Mutational analysis of a minibinder against an SCP domain-containing protein

The binder covered a mostly helical surface of an SCP domain-containing protein from Dehalococcoides mccartyi, where aromatic side chains lay among basic ones, bordered by loops and a strand. All structures and outcomes here were computed, with effects inferred by comparing modelled interfaces, and none was measured.

Target sequence: MLNSYAIHRLINKRRKQIYAPKLHWSFKLYRLAKENSRIMAKTGGMHPSSKSEYSECVCTGPLDMSSRDVFNLWVHNPGNWEIMRNPYLVQAAVSVSRNKKGVYITWICRARADSRLFF

Starting binder, 64 residues: MRKLSRSEIQELVYRRIRREVPALPEDTALDLMAILDIYLERNGTDRDPEELAREYVAAARRRA

Folding the sequences together gives this model.
Amino acid sequence: MLNSYAIHRLINKRRKQIYAPKLHWSFKLYRLAKENSRIMAKTGGMHPSSKSEYSECVCTGPLDMSSRDVFNLWVHNPGNWEIMRNPYLVQAAVSVSRNKKGVYITWICRARADSRLFF
Amino acid sequence: MRKLSRSEIQELVYRRIRREVPALPEDTALDLMAILDIYLERNGTDRDPEELAREYVAAARRRA
């Protein structure tokens, strides 16, 4: 079964196992993830969206792809895993889009803004 | 305006759960959201969003 909230829960379960703080679901981030997934479904390709305040993981796959399949692909990719394990992340969301050829998934996350203060 | 998108329905229901059942752990609320997402995928968005919100808040209260 492929589901945005199930993927989010798998990520948080893994973060608990490595003592990273839980990510809170954000519908602001969901709307950003949804737009990126829609673009990927329209164009048939991966479209990473990158701003300095957000990080993302993206995935495409067959229509029968599961939430665990998506999670495993990201965890086993070193670039994605580095983002997923970041202890400064505070919020995230996942969106899934489909077309006739497959599924297109975007995870977006945000780190807290106040972690770099010099006094 | 009266017809909400799938994403708008999900946001409405989630906000209602968090507001009305604040003691419910977020993970449990997200499990209910997974059920809602599967429902909307299979059945579309024609049900009254306020009725769906009441239904999912009731489910949240049973789990609190």
């Amino acid at each position: 079964m492929l589901n945005s909230y199930a993927i989010h829960r798998l990520i948080n379960k893994r973060r608990k196992q490595i003592y990273a703080p839980k990510l809170h679901w954000s519908f602001k981030l969901y709307r950003l993830a949804k737009e990126n997934s829609r673009i990927m479904a329209k164009t048939g390709g991966m479209h990473p969206s990158s701003k300095s305040e957000y990080s993302e993981c993206v995935c495409t796959g067959p229509l029968d792809m599961s939430s665990r399949d998506v999670f495993n692909l990201w965890v086993h990719n070193p670039g994605n895993w580095e983002i997923m394990r970041n202890p400064y992340l505070v919020q995230a969301a996942v969106s899934v889009s489909r077309n006739k050829k497959g599924v297109y998934i975007t995870w977006i996350c945000r780190a807290r803004a106040d972690s770099r203060l010099f006094f | 305006m009266r017809k909400l998108s799938r994403s708008e329905i999900q946001e409405l229901v989630y906000r209602r759960i968090r507001r009305e059942v604040p003691a419910l752990p977020e993970d449990t609320a997200l499990d209910l959201m997974a059920i809602l997402d599967i429902y909307l995928e299979r059945n579309g968005t024609d049900r009254d969003p306020e009725e769906l919100a009441r239904e999912y808040v009731a489910a949240a209260r049973r789990r609190a």

The binder's first helix lay against target Y5, F27, Y30, R31 and K34. Its second helix ran past target M1, N3, Y5, R9, the K22 to W25 loop and R98. Each design was made from, and compared with, the best one so far, termed the incumbent.

The first design, Q10F with Y14F, ranked far lower than the start. In the first helix, binder Q10 had hydrogen-bonded to target Y5 and rested against Y5 and F27, while binder Y14 also touched F27. Both mutations removed polar groups, but the model could not place the variant reliably, and their effects could not be separated.

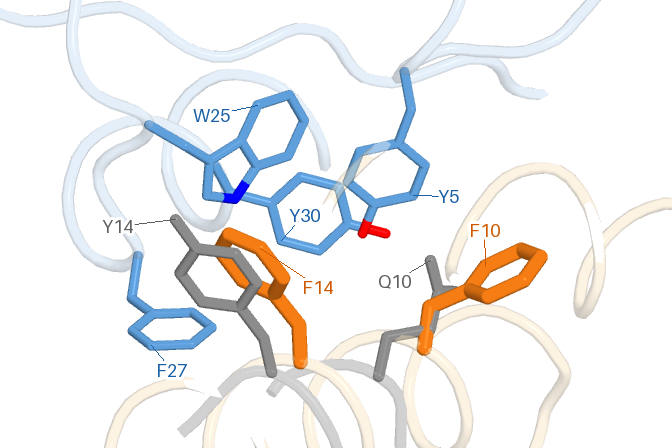
Q10F and Y14F near target Y5, W25, F27 and Y30, with old side chains in gray, new ones in orange and target residues in blue. Only one of the repeated predictions is pictured each time, with dashes for its possible hydrogen bonds; the text counts only contacts that most of the models share.

Q10I alone was predicted to diminish binding. Isoleucine only grazed target Y5 and F27 and could not form the hydrogen bond, and binder E41 lost its salt bridge to target R98. This aromatic patch appeared to suit glutamine's reach and polar tip better than a branched hydrocarbon.

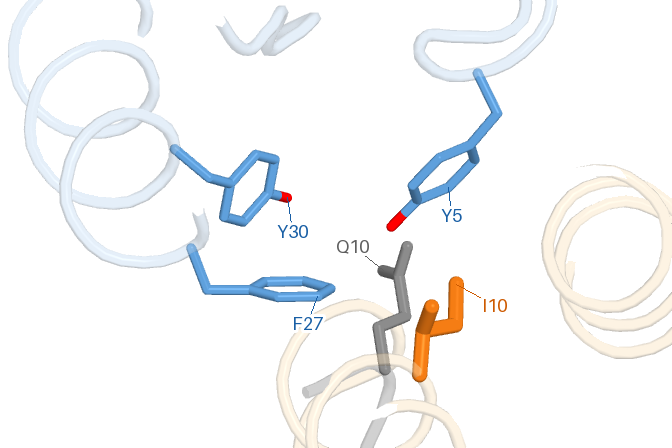
Q10I beside target Y5, F27 and Y30.

The pair E26K and E41D was predicted to be strongly deleterious. In the second helix, binder E26 had hydrogen-bonded to target H24 and the W25 backbone, and binder E41 had paired with target R98. No dependable pose emerged. Reversing a charge near a basic loop or shortening the reach toward R98 could each have been responsible.

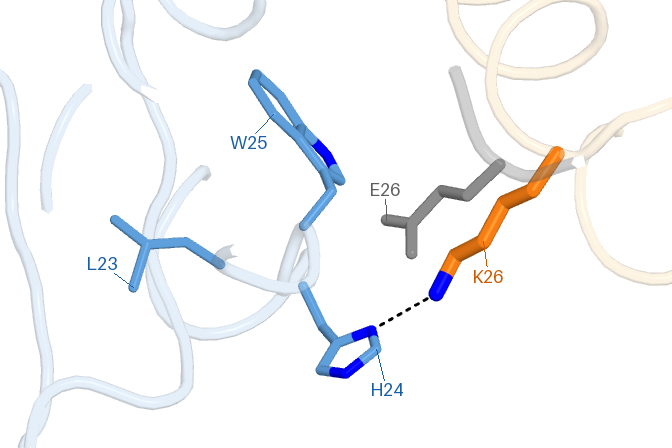
E26K beside target L23, H24 and W25.

With L24V and M33L, the binder was less likely to bind, by the model. Loop position 24 made no sustained target contact with either side chain. Binder M33 had lain against target Y5, whereas L33 met F27 in a different pose. Branched leucine may have fitted the original site less well than flexible methionine, although the loop change was not excluded.

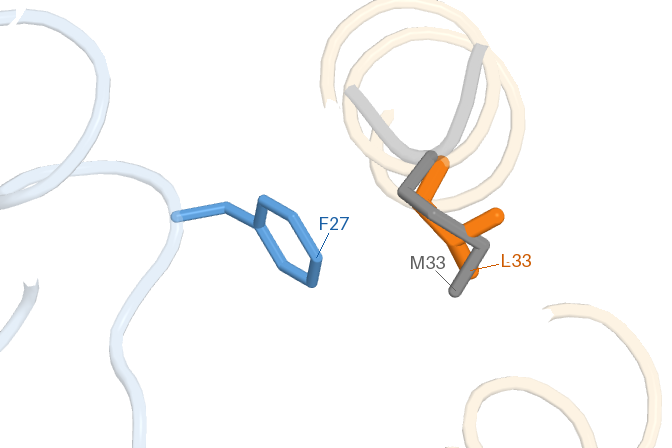
M33L near target F27, with the old binder laid onto the new pose.

Combining E11Y and M33R was expected to reduce affinity sharply. Binder E11 had touched target F27 and formed a salt bridge with R31, which tyrosine could not keep. Arginine introduced a charge where methionine had covered target Y5. Either change might have explained why the binding mode became uncertain.

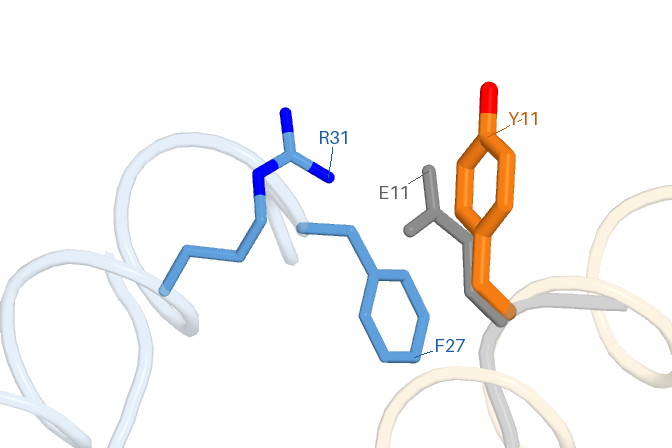
E11Y near target F27 and R31, with the variant laid onto the earlier design's pose.

A34P together with E41Q ranked far below the incumbent. The backbone of binder A34 had hydrogen-bonded to target N3, and proline tends to distort a helix. Glutamine removed the charge that had paired binder E41 with target R98. The model gave no reliable arrangement in which to distinguish these possibilities.

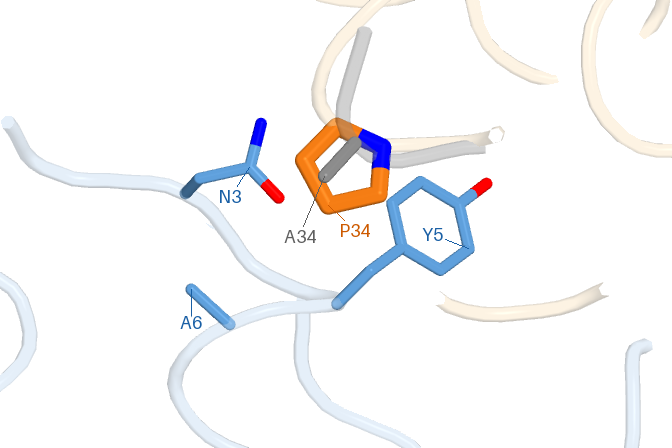
A34P near target N3, Y5 and A6, with the variant laid onto the earlier design's pose.

The single mutation Y14D was predicted to diminish binding greatly. The ring of binder Y14 had rested on target F27, and the aspartate variant could not be positioned with confidence. A short, charged side chain was probably a poor cover for this nonpolar surface.

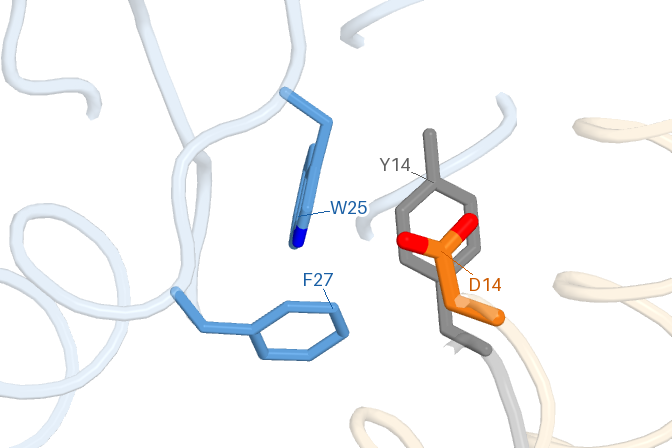
Y14D beside target W25 and F27.

A design carrying E11Y and A34T was much less likely to bind, by the model, and its placement was unresolved. It again removed the acid facing target R31, and it put a β-branched residue, generally less favorable in helices, beside target N3. Both designs containing E11Y had fared poorly, but neither isolated it.

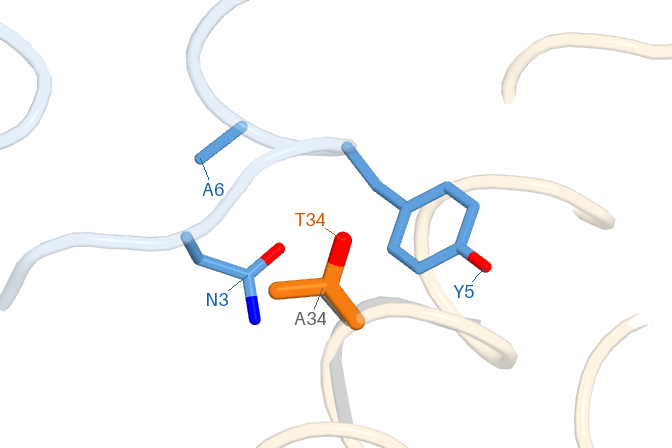
A34T near target N3, Y5 and A6, with the variant laid onto the earlier design's pose.

L24V paired with L30Y was predicted to boost binding substantially. Binder L30, in the second helix, had contacted target Y5 and W25. Tyrosine instead lay against H8, R9 and W25 and hydrogen-bonded to the W25 backbone, while binder E26 lost its bond to that backbone. Binder S7 also left target K34, and binder R6 no longer sat near the like-charged target R98. V24 remained without lasting target contact, making tyrosine the likelier contributor, though it was not tested alone. This design became the incumbent.

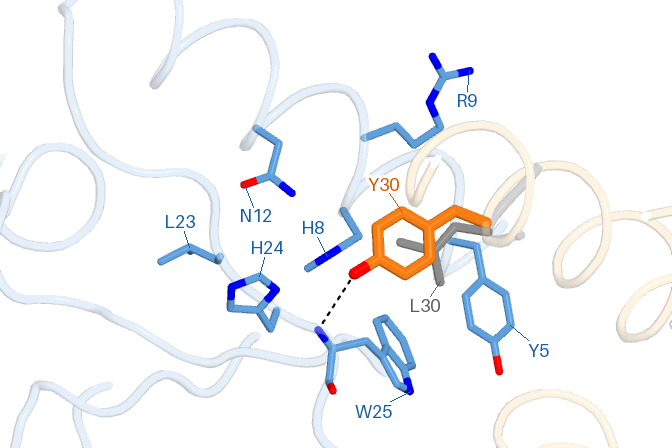
L30Y among target Y5, H8, R9, N12, L23, H24 and W25.

D31E, one residue along the helix, was expected to enhance affinity and was carried forward. Binder D31 had both touched target R9 and formed a salt bridge with it. The longer glutamate kept only the touch, and binder D27 stopped packing against R9. These contacts did not explain the gain, although glutamate's greater helix propensity may have contributed.

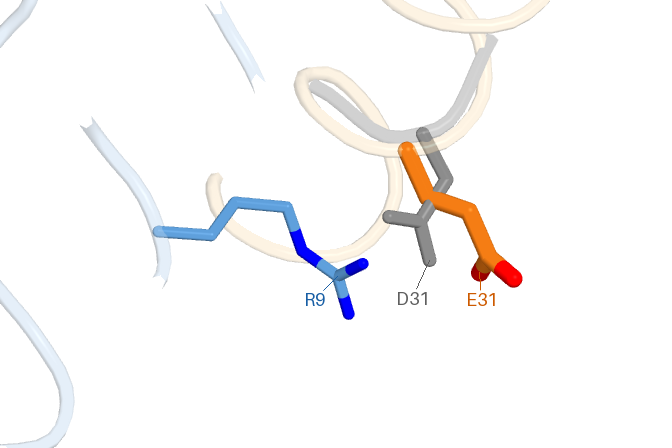
D31E beside target R9.

A23G with the reversion E31D ranked lower than the new incumbent. Binder D31 recovered its salt bridge to target R9, and binder D27 regained packing on R9 and replaced E26 as the partner of target K22. Loop position 23 had no stable target contact before or after. Glycine may have loosened the loop, but the reversion alone could have accounted for the decline.

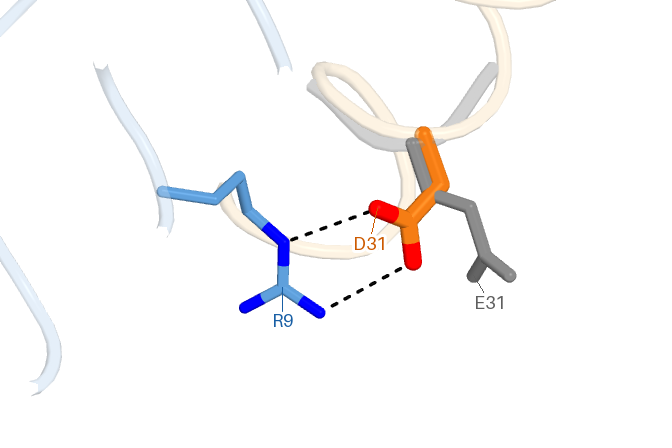
E31D beside target R9.

Removing a hydroxyl through binder Y30F was predicted to be highly deleterious. Phenylalanine still lay against target H8, R9 and W25 and also reached Y5, but the hydrogen bond to the W25 backbone was gone. Binder E26 lost its bond to target H24, while binder E31 gained a salt bridge to R9. Since the ring contacts survived, the hydroxyl appeared to be an important anchor.

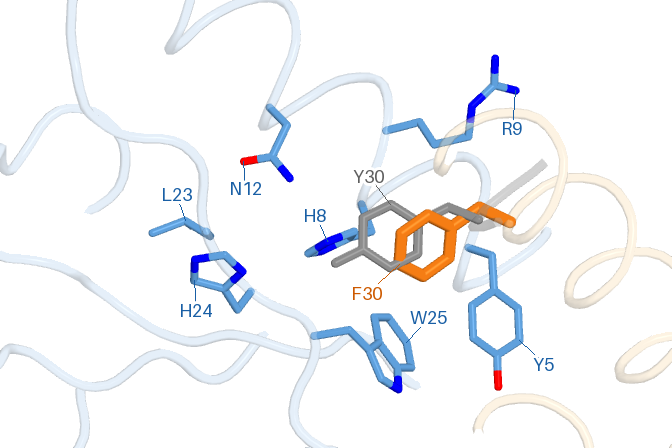
Binder Y30F among target Y5, H8, R9, N12, L23, H24 and W25.

Q10K and R42M together were expected to reduce affinity markedly. Lysine placed a positive charge where binder Q10 had bonded to target Y5 and touched F27, whereas binder R42 had only brushed target M1. The variant had no trustworthy pose. The change at position 10 seemed the likelier cause, consistent with earlier substitutions there.

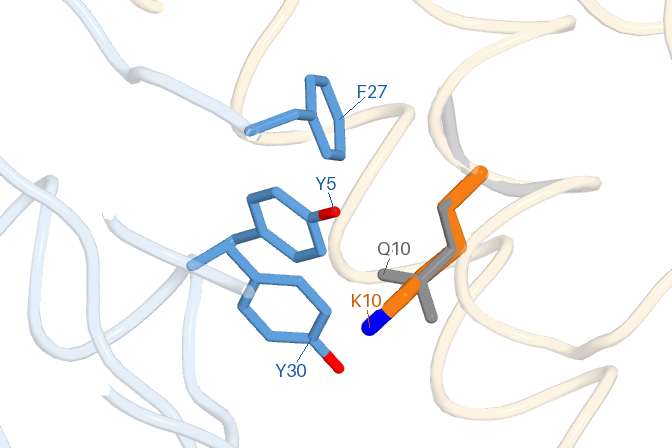
Q10K near target Y5, F27 and Y30, with the variant laid onto the earlier design's pose.

The design with E26Q and D27E ranked much lower. In the incumbent, binder E26 engaged target K22 and H24, and binder D27 formed a salt bridge with target R9. Neutralizing one acid and lengthening the other left the pose in doubt, suggesting that charge, reach or both mattered here.

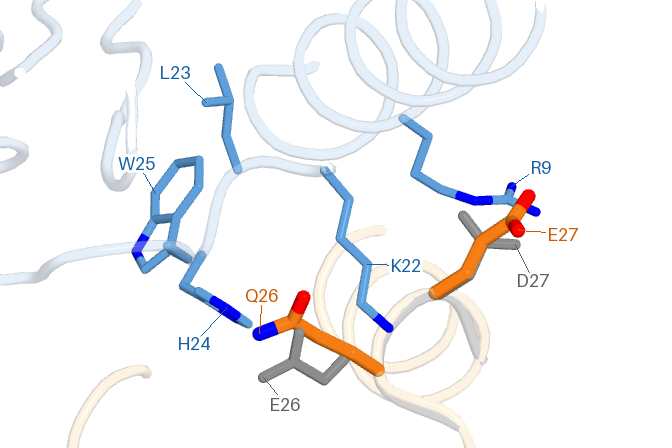
E26Q and D27E near target R9, K22, L23, H24 and W25, with the variant laid onto the earlier design's pose.

Binder Y30W combined with E41D made binding far less likely, by the model, which settled on no convincing complex. Tryptophan was bulkier and lacked the hydroxyl that had reached the target W25 backbone, while aspartate shortened the acid facing target R98. Either could have disturbed the interface.

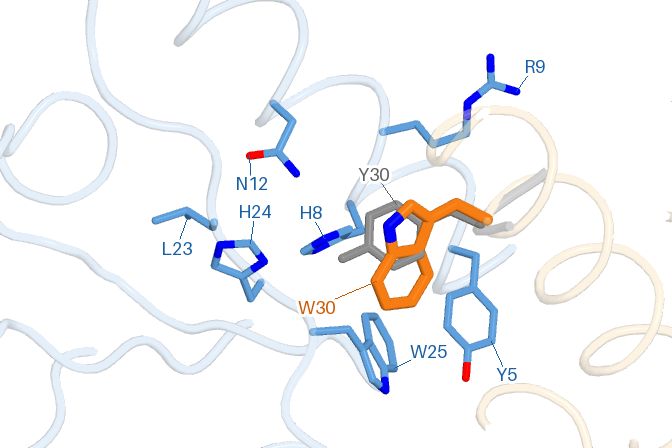
Binder Y30W among target Y5, H8, R9, N12, L23, H24 and W25.

For E26N with R42F, the prediction was severely diminished binding. Asparagine lacked the length and charge with which binder E26 had engaged target K22 and H24, and phenylalanine replaced an arginine at the margin near target M1. Without a credible pose, neither could be singled out, though every design altering E26 had ranked far lower.

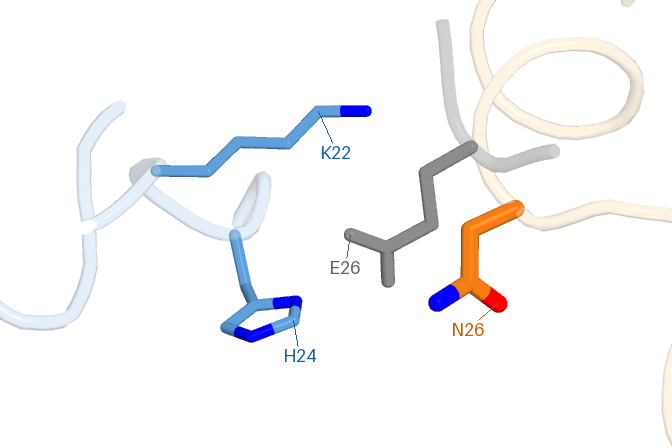
E26N beside target K22 and H24.

E31D accompanied by Y56R was predicted to be beneficial, and this design replaced the incumbent. Binder D31 formed a salt bridge with target R9, binder D27 packed on R9 and took over K22 from E26, and binder Q10 gained a hydrogen bond to target Y30. Position 56, in the third helix, had no persistent target contact as either residue. Because aspartate at 31 had otherwise ranked below glutamate, the gain pointed to Y56R, perhaps acting indirectly through the binder's fold or charge.

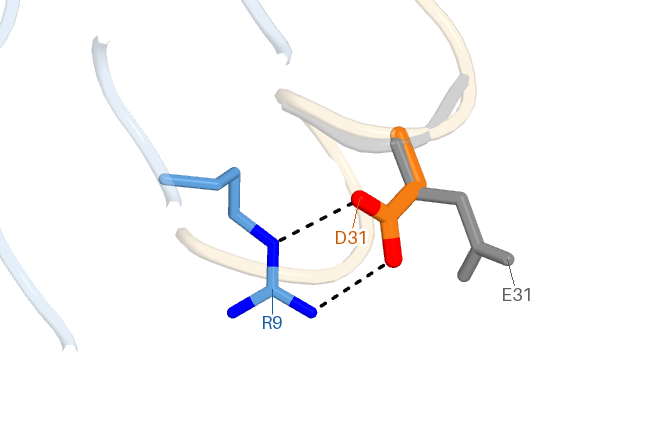
E31D and the neighboring target R9.

This last design was the best overall. It carried L24V, L30Y and Y56R, ranked far higher than the start and had a confidently predicted interface.

Final binder: MRKLSRSEIQELVYRRIRREVPAVPEDTAYDLMAILDIYLERNGTDRDPEELARERVAAARRRA

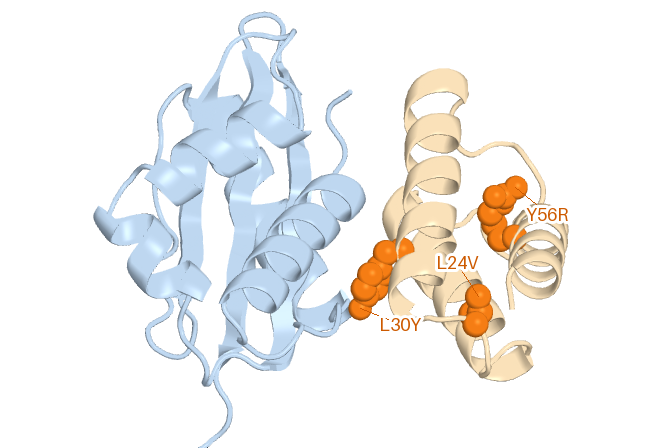
The final complex, with the target in pale blue, the binder in pale orange and side chains that differ from the start as orange spheres.

The predictions favored a binder with tyrosine at position 30, its ring against target H8, R9 and W25 and its hydroxyl bonded to the W25 backbone. They also favored glutamine at 10, bonded to target Y5 and Y30, and tyrosine at 14 over target F27. With support only from paired mutations, they favored keeping binder M33 on target Y5, a small helix-compatible residue at 34, and binder E11, E26, D27 and E41 facing target R31, H24, R9 and K22, and R98, respectively. Either acid was accommodated at binder 31, and arginine was preferred at 56, away from the interface. The predictions argued against losing the hydroxyl at 30, a branched hydrocarbon at 10 or aspartate at 14 and, more tentatively, against neutralizing, reversing or shortening the glutamates that faced the target's basic residues.